The target is D,D-heptose 1,7-bisphosphate phosphatase from a Saprospiraceae bacterium. The site is a mostly helical surface, with some strand and loop, where aromatic side chains lie among charged and polar ones.

Target sequence: MILKSSDKSPFCLFMDRDGVINELLPGDYVKNISEFHFRENVLTGLAKLTQLTPYLFIITNQQGIGKGIMSETDLFLVHQYMSEQIIKYGGQLAGIYHCPHLESDDCPCRKPKTGMIEKIYFDFPEILDYPKLLIGDSATDLELGIKIGASCFGMRHGHNTLANWSGYESIEVHQFDEFVEHCIRLENGSTI

The starting binder is a nanobody (VHH): QVQLVETGGGLVQPGGSLRLSCTASGFIFRFHHMTWYRQAPGKQRELVAVISDDGSDTNYTDSVRGRFTISRDNTKNMVYLQMNSLKPEDTAVYYCNVGFRNSWGQGTQVTVSS

Here is the predicted structure of the unmutated complex.
């Protein structure tokens, strides 16, 4: 019996941070490590996702920087802590991208605009034609996902029970490990 | 391909100074924060300093605050670490880094010894 591996491109995953990776601070911003708390099953889930693909990205709107509530390096230290914990549990992010602007700045990078995705494509030109998945907790995230041709997932939690994304084709999940199971099924259905 | 080349390390007496340089290529340098890390023998790599993409914001680990200064030149794609008042505990291999593709250079050895 001769076993042949299929030749297929790995998928790319674009993840919102607040409300997906970490617990959302309602009406506030995560400004330091003490305010950053991983949501349940995220660390173990990212370890599993790392076994499926090297292309795990975080894309996050961080308007707190534009408001002067936190600095660029405050955010970097939060993300350094986040990345260290992910690595400790066996995961690996390919990159973290943020938009620091006020909504009123009308910048090209604030979701649902595509500027952060365009930076990722510049940094990782090999992924342009790879299959794309996106998970977020708002209609803004899902709109971005549709614009870039991603298969979209909406994370439902206790702080967004009324969020409406019915205008965007997506799969709703309530826990991170549920999302990971979808990713595993998609990868298994694409092999052989 | 991301390439990071560190230079400027060496042997120096306690209280001395060194200036490290890092040449970066394979990405748009002015769009990214840059960092310095260090790794002493038998220890994990640790953050030393970070500088924002435009150079306007910096931060340091407590053990080097006030002694080390990170800076960058976006026209030359270079990041620097000025190290003053060096102590034996600063002995390590120093690496610059950009936070994607898990790309590392070979680093530059700094040895502080009497």

Numbering runs sequentially along each chain, not by an antibody scheme. Initially, the nanobody's CDR2 loop and nearby framework cover target Glu72, Thr73 and Phe76, while CDR1 and CDR3 reach the stretch from target Lys119 to Glu126. All structures and binding effects here come from computational prediction, and none is an experimental result. Each variant is made from, and compared with, the best design so far, called the incumbent.

## Variant 1: T58S and R101E

Together, T58S and R101E are predicted to diminish binding greatly. Binder Thr58 only grazes target Thr73, but Arg101 in CDR3 hydrogen-bonds to the target backbone at Ala94 and Asp123, rests against Phe124 and forms a salt bridge with Glu126. The variant cannot be placed reliably on the target. Reversing a charge beside acidic residues is a plausible cause, though the two substitutions are not separated.

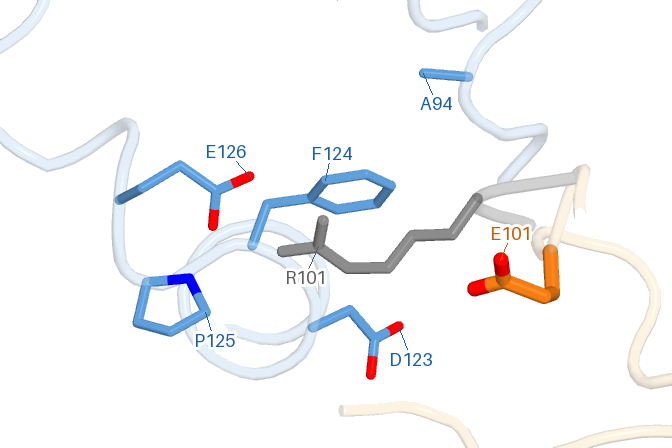
R101E overlaid on the earlier pose, with the old side chain gray, the new one orange, and target residues including Asp123, Phe124 and Glu126 blue. These views use one predicted model apiece and draw its polar contacts as dashes; the text goes by what most predictions agree on, which may be fewer bonds.

## Variant 2: H33F

H33F brings a predicted gain and becomes the incumbent. In CDR1, histidine touches and hydrogen-bonds to target Glu72. Phenylalanine gives up that bond but lies against target Glu72, Thr73, Phe76 and His98, suggesting that broader packing is worth more here. Other contacts shift too: binder Phe100 leaves target Asp123 and Phe124 for Phe76, and the backbone of binder Ile28 gains a hydrogen bond to target Asp123.

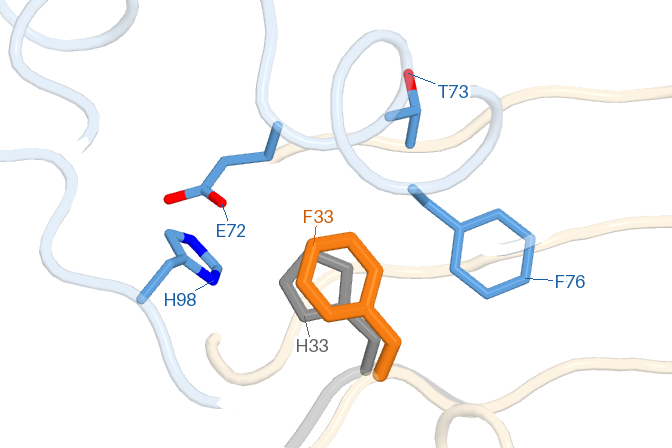
H33F beside target Glu72, Thr73, Phe76 and His98.

## Variant 3: R101M

R101M causes a large predicted loss. In the incumbent, binder Arg101 forms a salt bridge with target Asp123 and leans on Phe124. Methionine touches Asp123 but has no charge to pair with it. Binder Ile28, Phe31 and His32 each lose a contact as well, so the arginine may help hold CDR1 against the target.

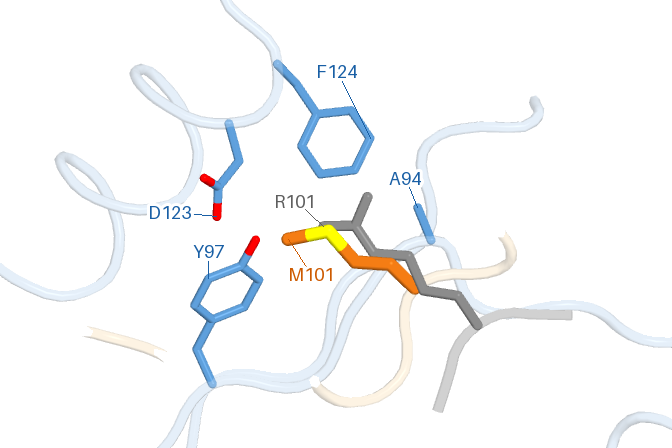
R101M with target Ala94, Tyr97, Asp123 and Phe124.

## Variant 4: F31D and D57S

The pair F31D and D57S is predicted to diminish binding sharply. Binder Phe31 in CDR1 covers target Lys119 and Phe122, while Asp57 in CDR2 hydrogen-bonds to target Ser71, Thr73 and the backbone of Glu72 and Thr73. No dependable pose emerges for the variant. Losing the ring, the carboxylate or both could be responsible.

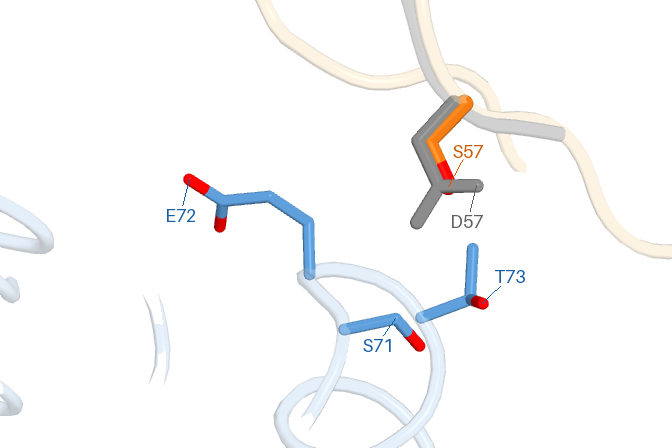
D57S near target Ser71, Glu72 and Thr73.

## Variant 5: R101Y

A large predicted loss follows R101Y, and the binder's placement becomes uncertain. Tyrosine could in principle pack against target Phe124, as arginine does, but it cannot replace the salt bridge to target Asp123. An aromatic ring seems a poor substitute for the positive charge.

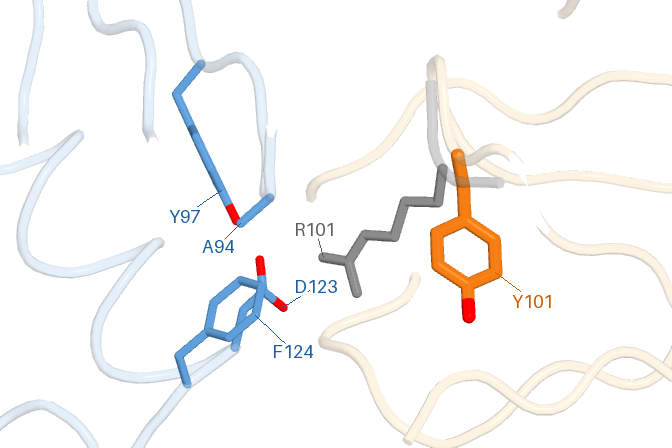
R101Y overlaid on the earlier pose, with target Ala94, Tyr97, Asp123 and Phe124.

## Variant 6: F100N

F100N is predicted to diminish binding severely. The CDR3 phenylalanine spans target Phe76, His79, Gln80 and Ile96, whereas asparagine reaches only Ile96. The smaller, polar side chain probably leaves this surface between helix and strand poorly filled.

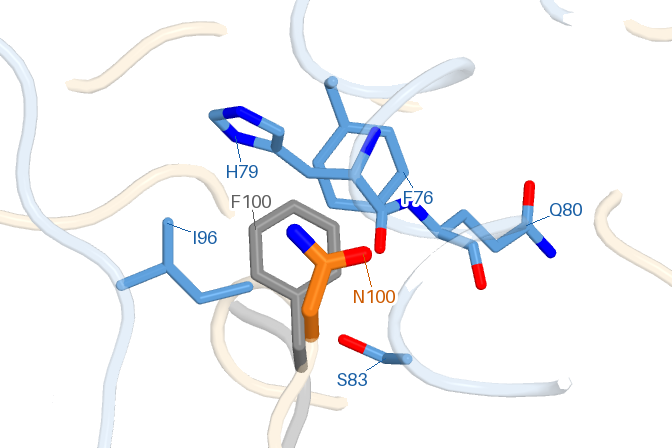
F100N among target Phe76, His79, Gln80, Ser83 and Ile96.

## Variant 7: F31D

On its own, F31D produces a large predicted loss, with no trustworthy pose. Aspartate might seem a partner for target Lys119, but the ring's packing against that lysine and target Phe122 appears to matter more, and target Asp123 may repel the new charge. This substitution could account for variant 4, leaving the effect of D57S unknown.

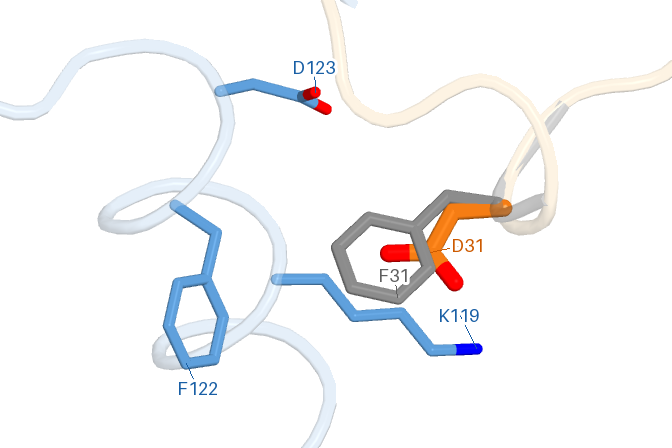
F31D overlaid on the earlier pose, near target Lys119, Phe122 and Asp123.

## Variant 8: R101L

R101L is predicted to diminish binding greatly, and the complex cannot be modelled with confidence. Leucine offers nonpolar surface for target Phe124 but no charge for Asp123. With methionine and tyrosine also faring badly, the likely requirement is arginine's combination of reach and positive charge.

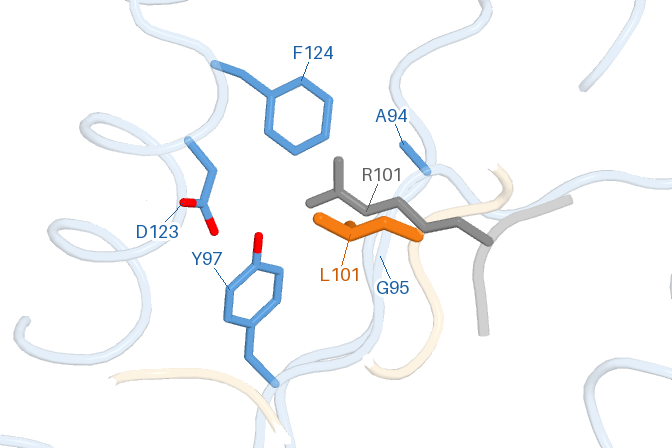
R101L beside target Ala94, Tyr97, Asp123 and Phe124.

## Variant 9: F27D and F33H

Combining F27D and F33H in CDR1 gives a predicted loss. The restored histidine keeps target Phe76 but loses Glu72, Thr73 and His98. Binder position 27 trades a faint contact with target Asp123 for one with Phe122, and neighbouring binder Ile28 loses its hold on both. The reversal at position 33 fits variant 2, but either substitution may contribute.

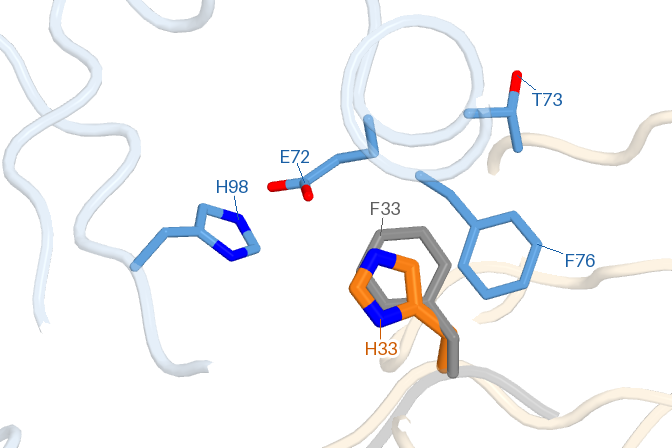
F33H with target Glu72, Thr73, Phe76 and His98.

## Variant 10: R30S and G99A

R30S with G99A is predicted to boost binding, and both join H33F in the incumbent. Neither arginine nor serine at CDR1 position 30 makes a lasting target contact. In CDR3, Gly99 only brushes target Phe76, whereas alanine packs against it. The added methyl may fill a gap or steady the loop, although the gain cannot be assigned to either substitution alone.

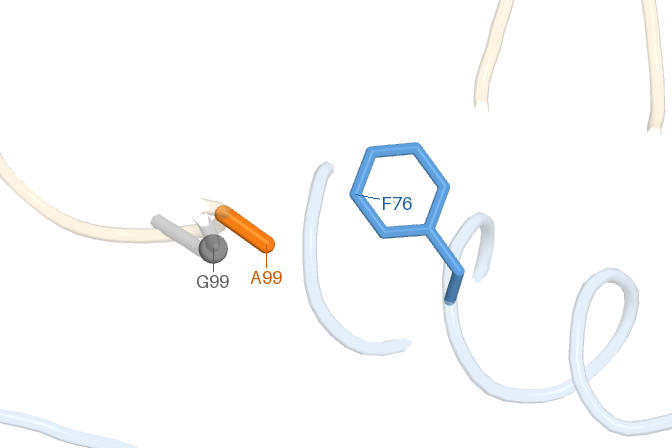
G99A next to target Phe76.

## Variant 11: I28M

I28M leaves predicted binding essentially unchanged, so the incumbent stays. Both side chains at this CDR1 position rest on target Phe122, and the backbone hydrogen bond to target Asp123 persists. Either hydrophobic shape appears to serve.

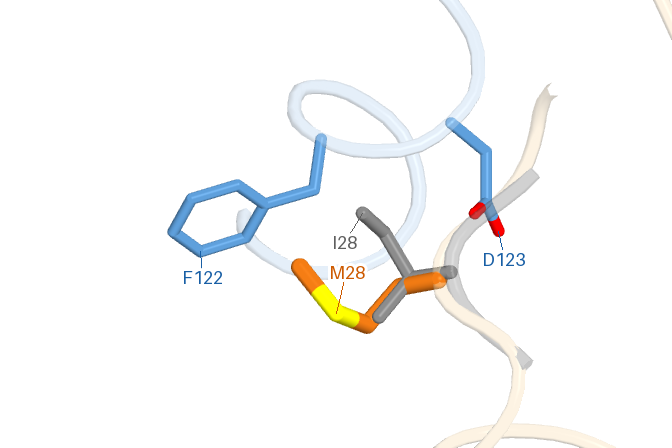
I28M beside target Phe122 and Asp123.

## Variant 12: T35M

For T35M, the result is a predicted loss. Threonine and methionine at this CDR1 position both contact target Phe76, so the contacts do not explain the difference. The longer side chain may crowd an already well-covered ring.

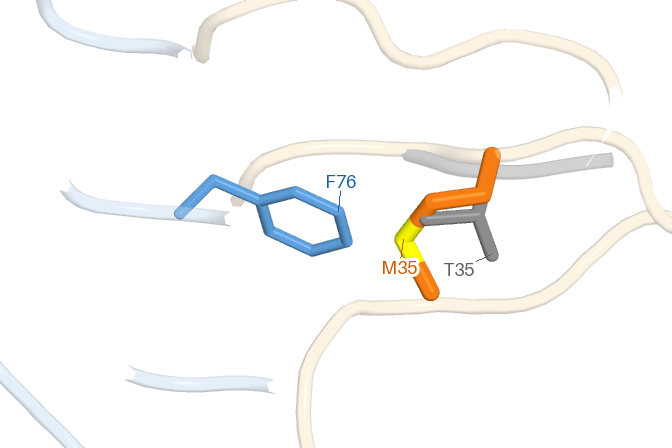
T35M near target Phe76.

## Variant 13: T35A

T35A makes little predicted difference and is not kept. Alanine scarcely reaches target Phe76, which threonine packs against. Elsewhere, binder Asn102 picks up target Gln92, while binder Arg101 loses a hydrogen bond to the backbone of target Ala94. Position 35 seems to tolerate shrinking better than growing.

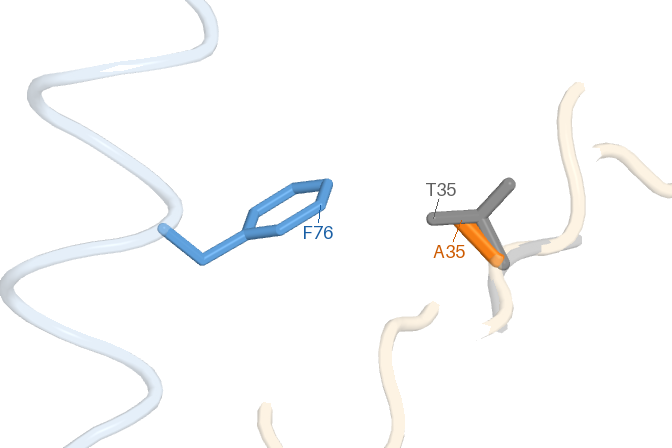
T35A near target Phe76.

## Variant 14: S52T

Predicted binding holds about level with S52T, and the incumbent remains. In CDR2, threonine packs against target Glu72, which serine only skims. However, binder Asp57 loses its packing on Glu72 and its hydrogen bonds to the target backbone at Glu72 and Thr73, so the changes may cancel.

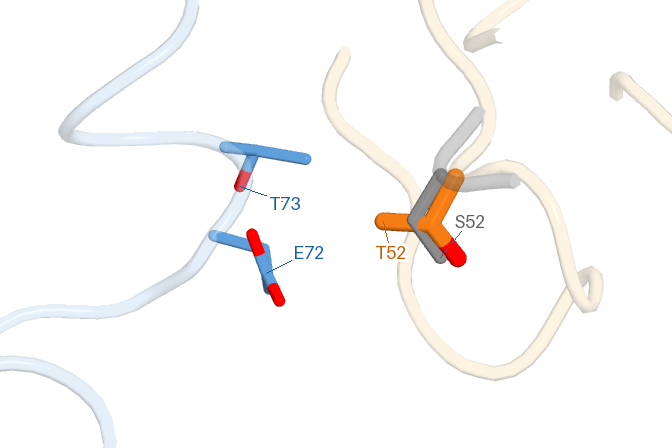
S52T with target Glu72 and Thr73.

## Variant 15: F33D

F33D leads to a large predicted loss. The binder's ring, which packs against target Glu72, Phe76 and His98, gives way to a carboxylate close to that of Glu72. Lost packing and charge repulsion probably act together, outweighing new contacts made by binder Ser52 and Asp57.

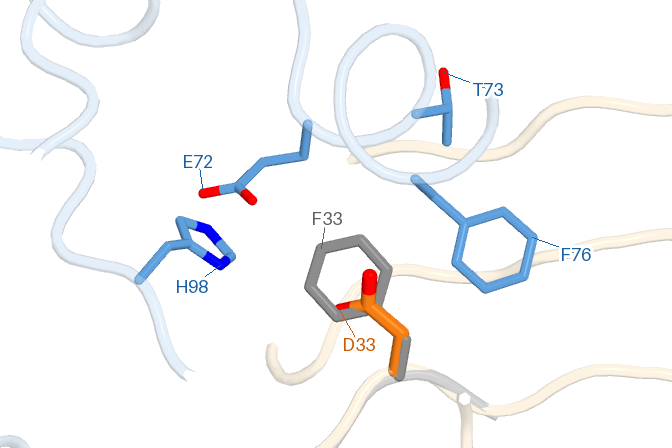
F33D among target Glu72, Thr73, Phe76 and His98.

## Variant 16: F27S

F27S is predicted to diminish binding sharply. Direct contacts explain little, since phenylalanine merely grazes target Asp123 and serine merely grazes Phe122. Yet hydrogen bonds disappear between binder Ile28 and target Asp123, and between binder Arg101 and target Ala94. The ring may support the shape of CDR1, which would also fit the loss of the Ile28 bond in variant 9.

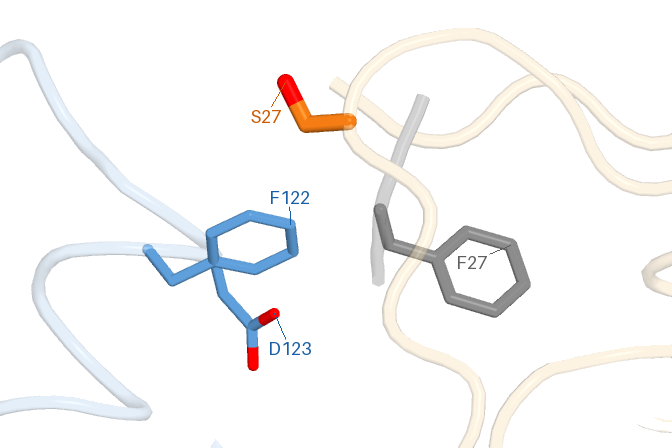
F27S beside target Phe122 and Asp123.

## Variant 17: F100L

F100L gives a predicted loss. Leucine retains phenylalanine's contacts with target Phe76, His79, Gln80 and Ile96, so no missing partner explains it. The loss is milder than with asparagine on the earlier incumbent, suggesting that hydrophobicity helps and a broad, flat ring fits better still.

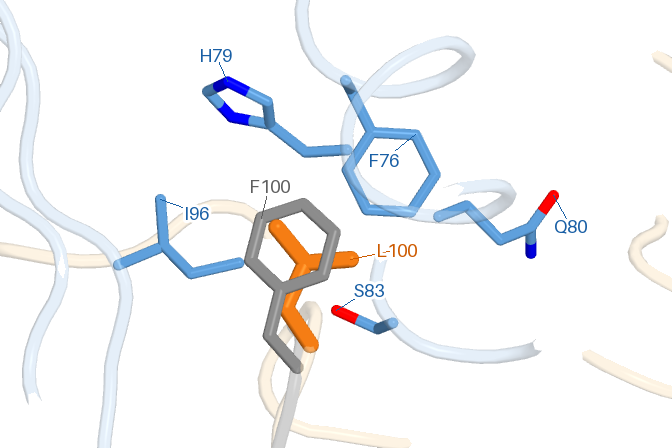
F100L among target Phe76, His79, Gln80, Ser83 and Ile96.

## Variant 18: S52N

S52N is predicted to boost binding and enters the incumbent. Where serine hardly reaches target Glu72, asparagine packs against it and forms a hydrogen bond, plausibly because its amide carries a donor farther out. Binder Asp57 stops packing on Glu72 but keeps the backbone bonds it loses with S52T. Binder Asp53 now sits near that target glutamate, a like-charge pairing that is apparently tolerated.

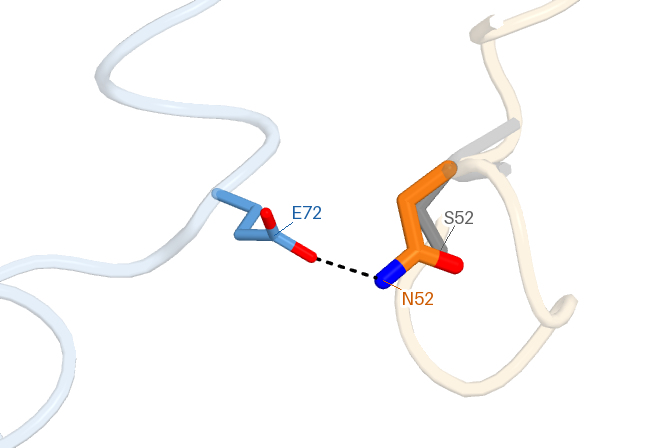
S52N next to target Glu72.

## The resulting design

The best design carries R30S, H33F, S52N and G99A, which together give a large predicted gain over the start and a confidently modelled interface.

Final sequence: QVQLVETGGGLVQPGGSLRLSCTASGFIFSFHFMTWYRQAPGKQRELVAVINDDGSDTNYTDSVRGRFTISRDNTKNMVYLQMNSLKPEDTAVYYCNVAFRNSWGQGTQVTVSS

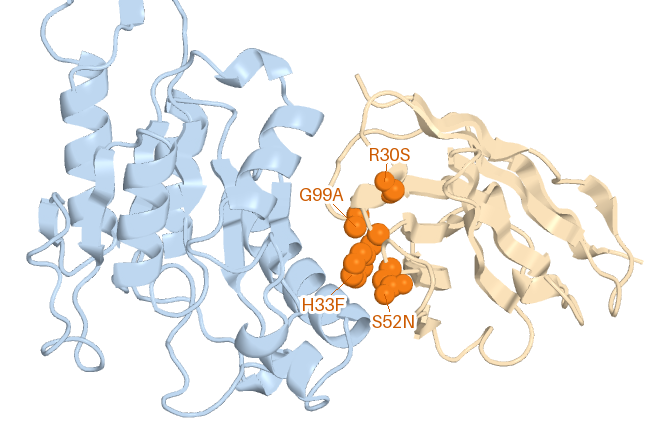
The final complex, with the target pale blue, the binder pale orange and side chains that differ from the start as orange spheres.

## What this target wants

The predictions favor close nonpolar packing around target Phe76, led by phenylalanines at binder positions 33 and 100. Binder Leu47, Val50, Ala99 and a small residue at 35 complete that patch, though Ala99 is tested only alongside Ser30.

Around target Phe122 and Asp123, they favor binder Arg101 for its salt bridge, Phe31 for packing, a hydrophobic residue at 28, and Phe27, probably as loop support. At target Glu72, they favor the amide of binder Asn52, with Asp57 still bonded to the target backbone nearby.

The predictions argue against acidic residues at binder positions 31 and 33, removing the positive charge at 101, replacing the rings at 27 and 100 with smaller side chains, and adding bulk at 35.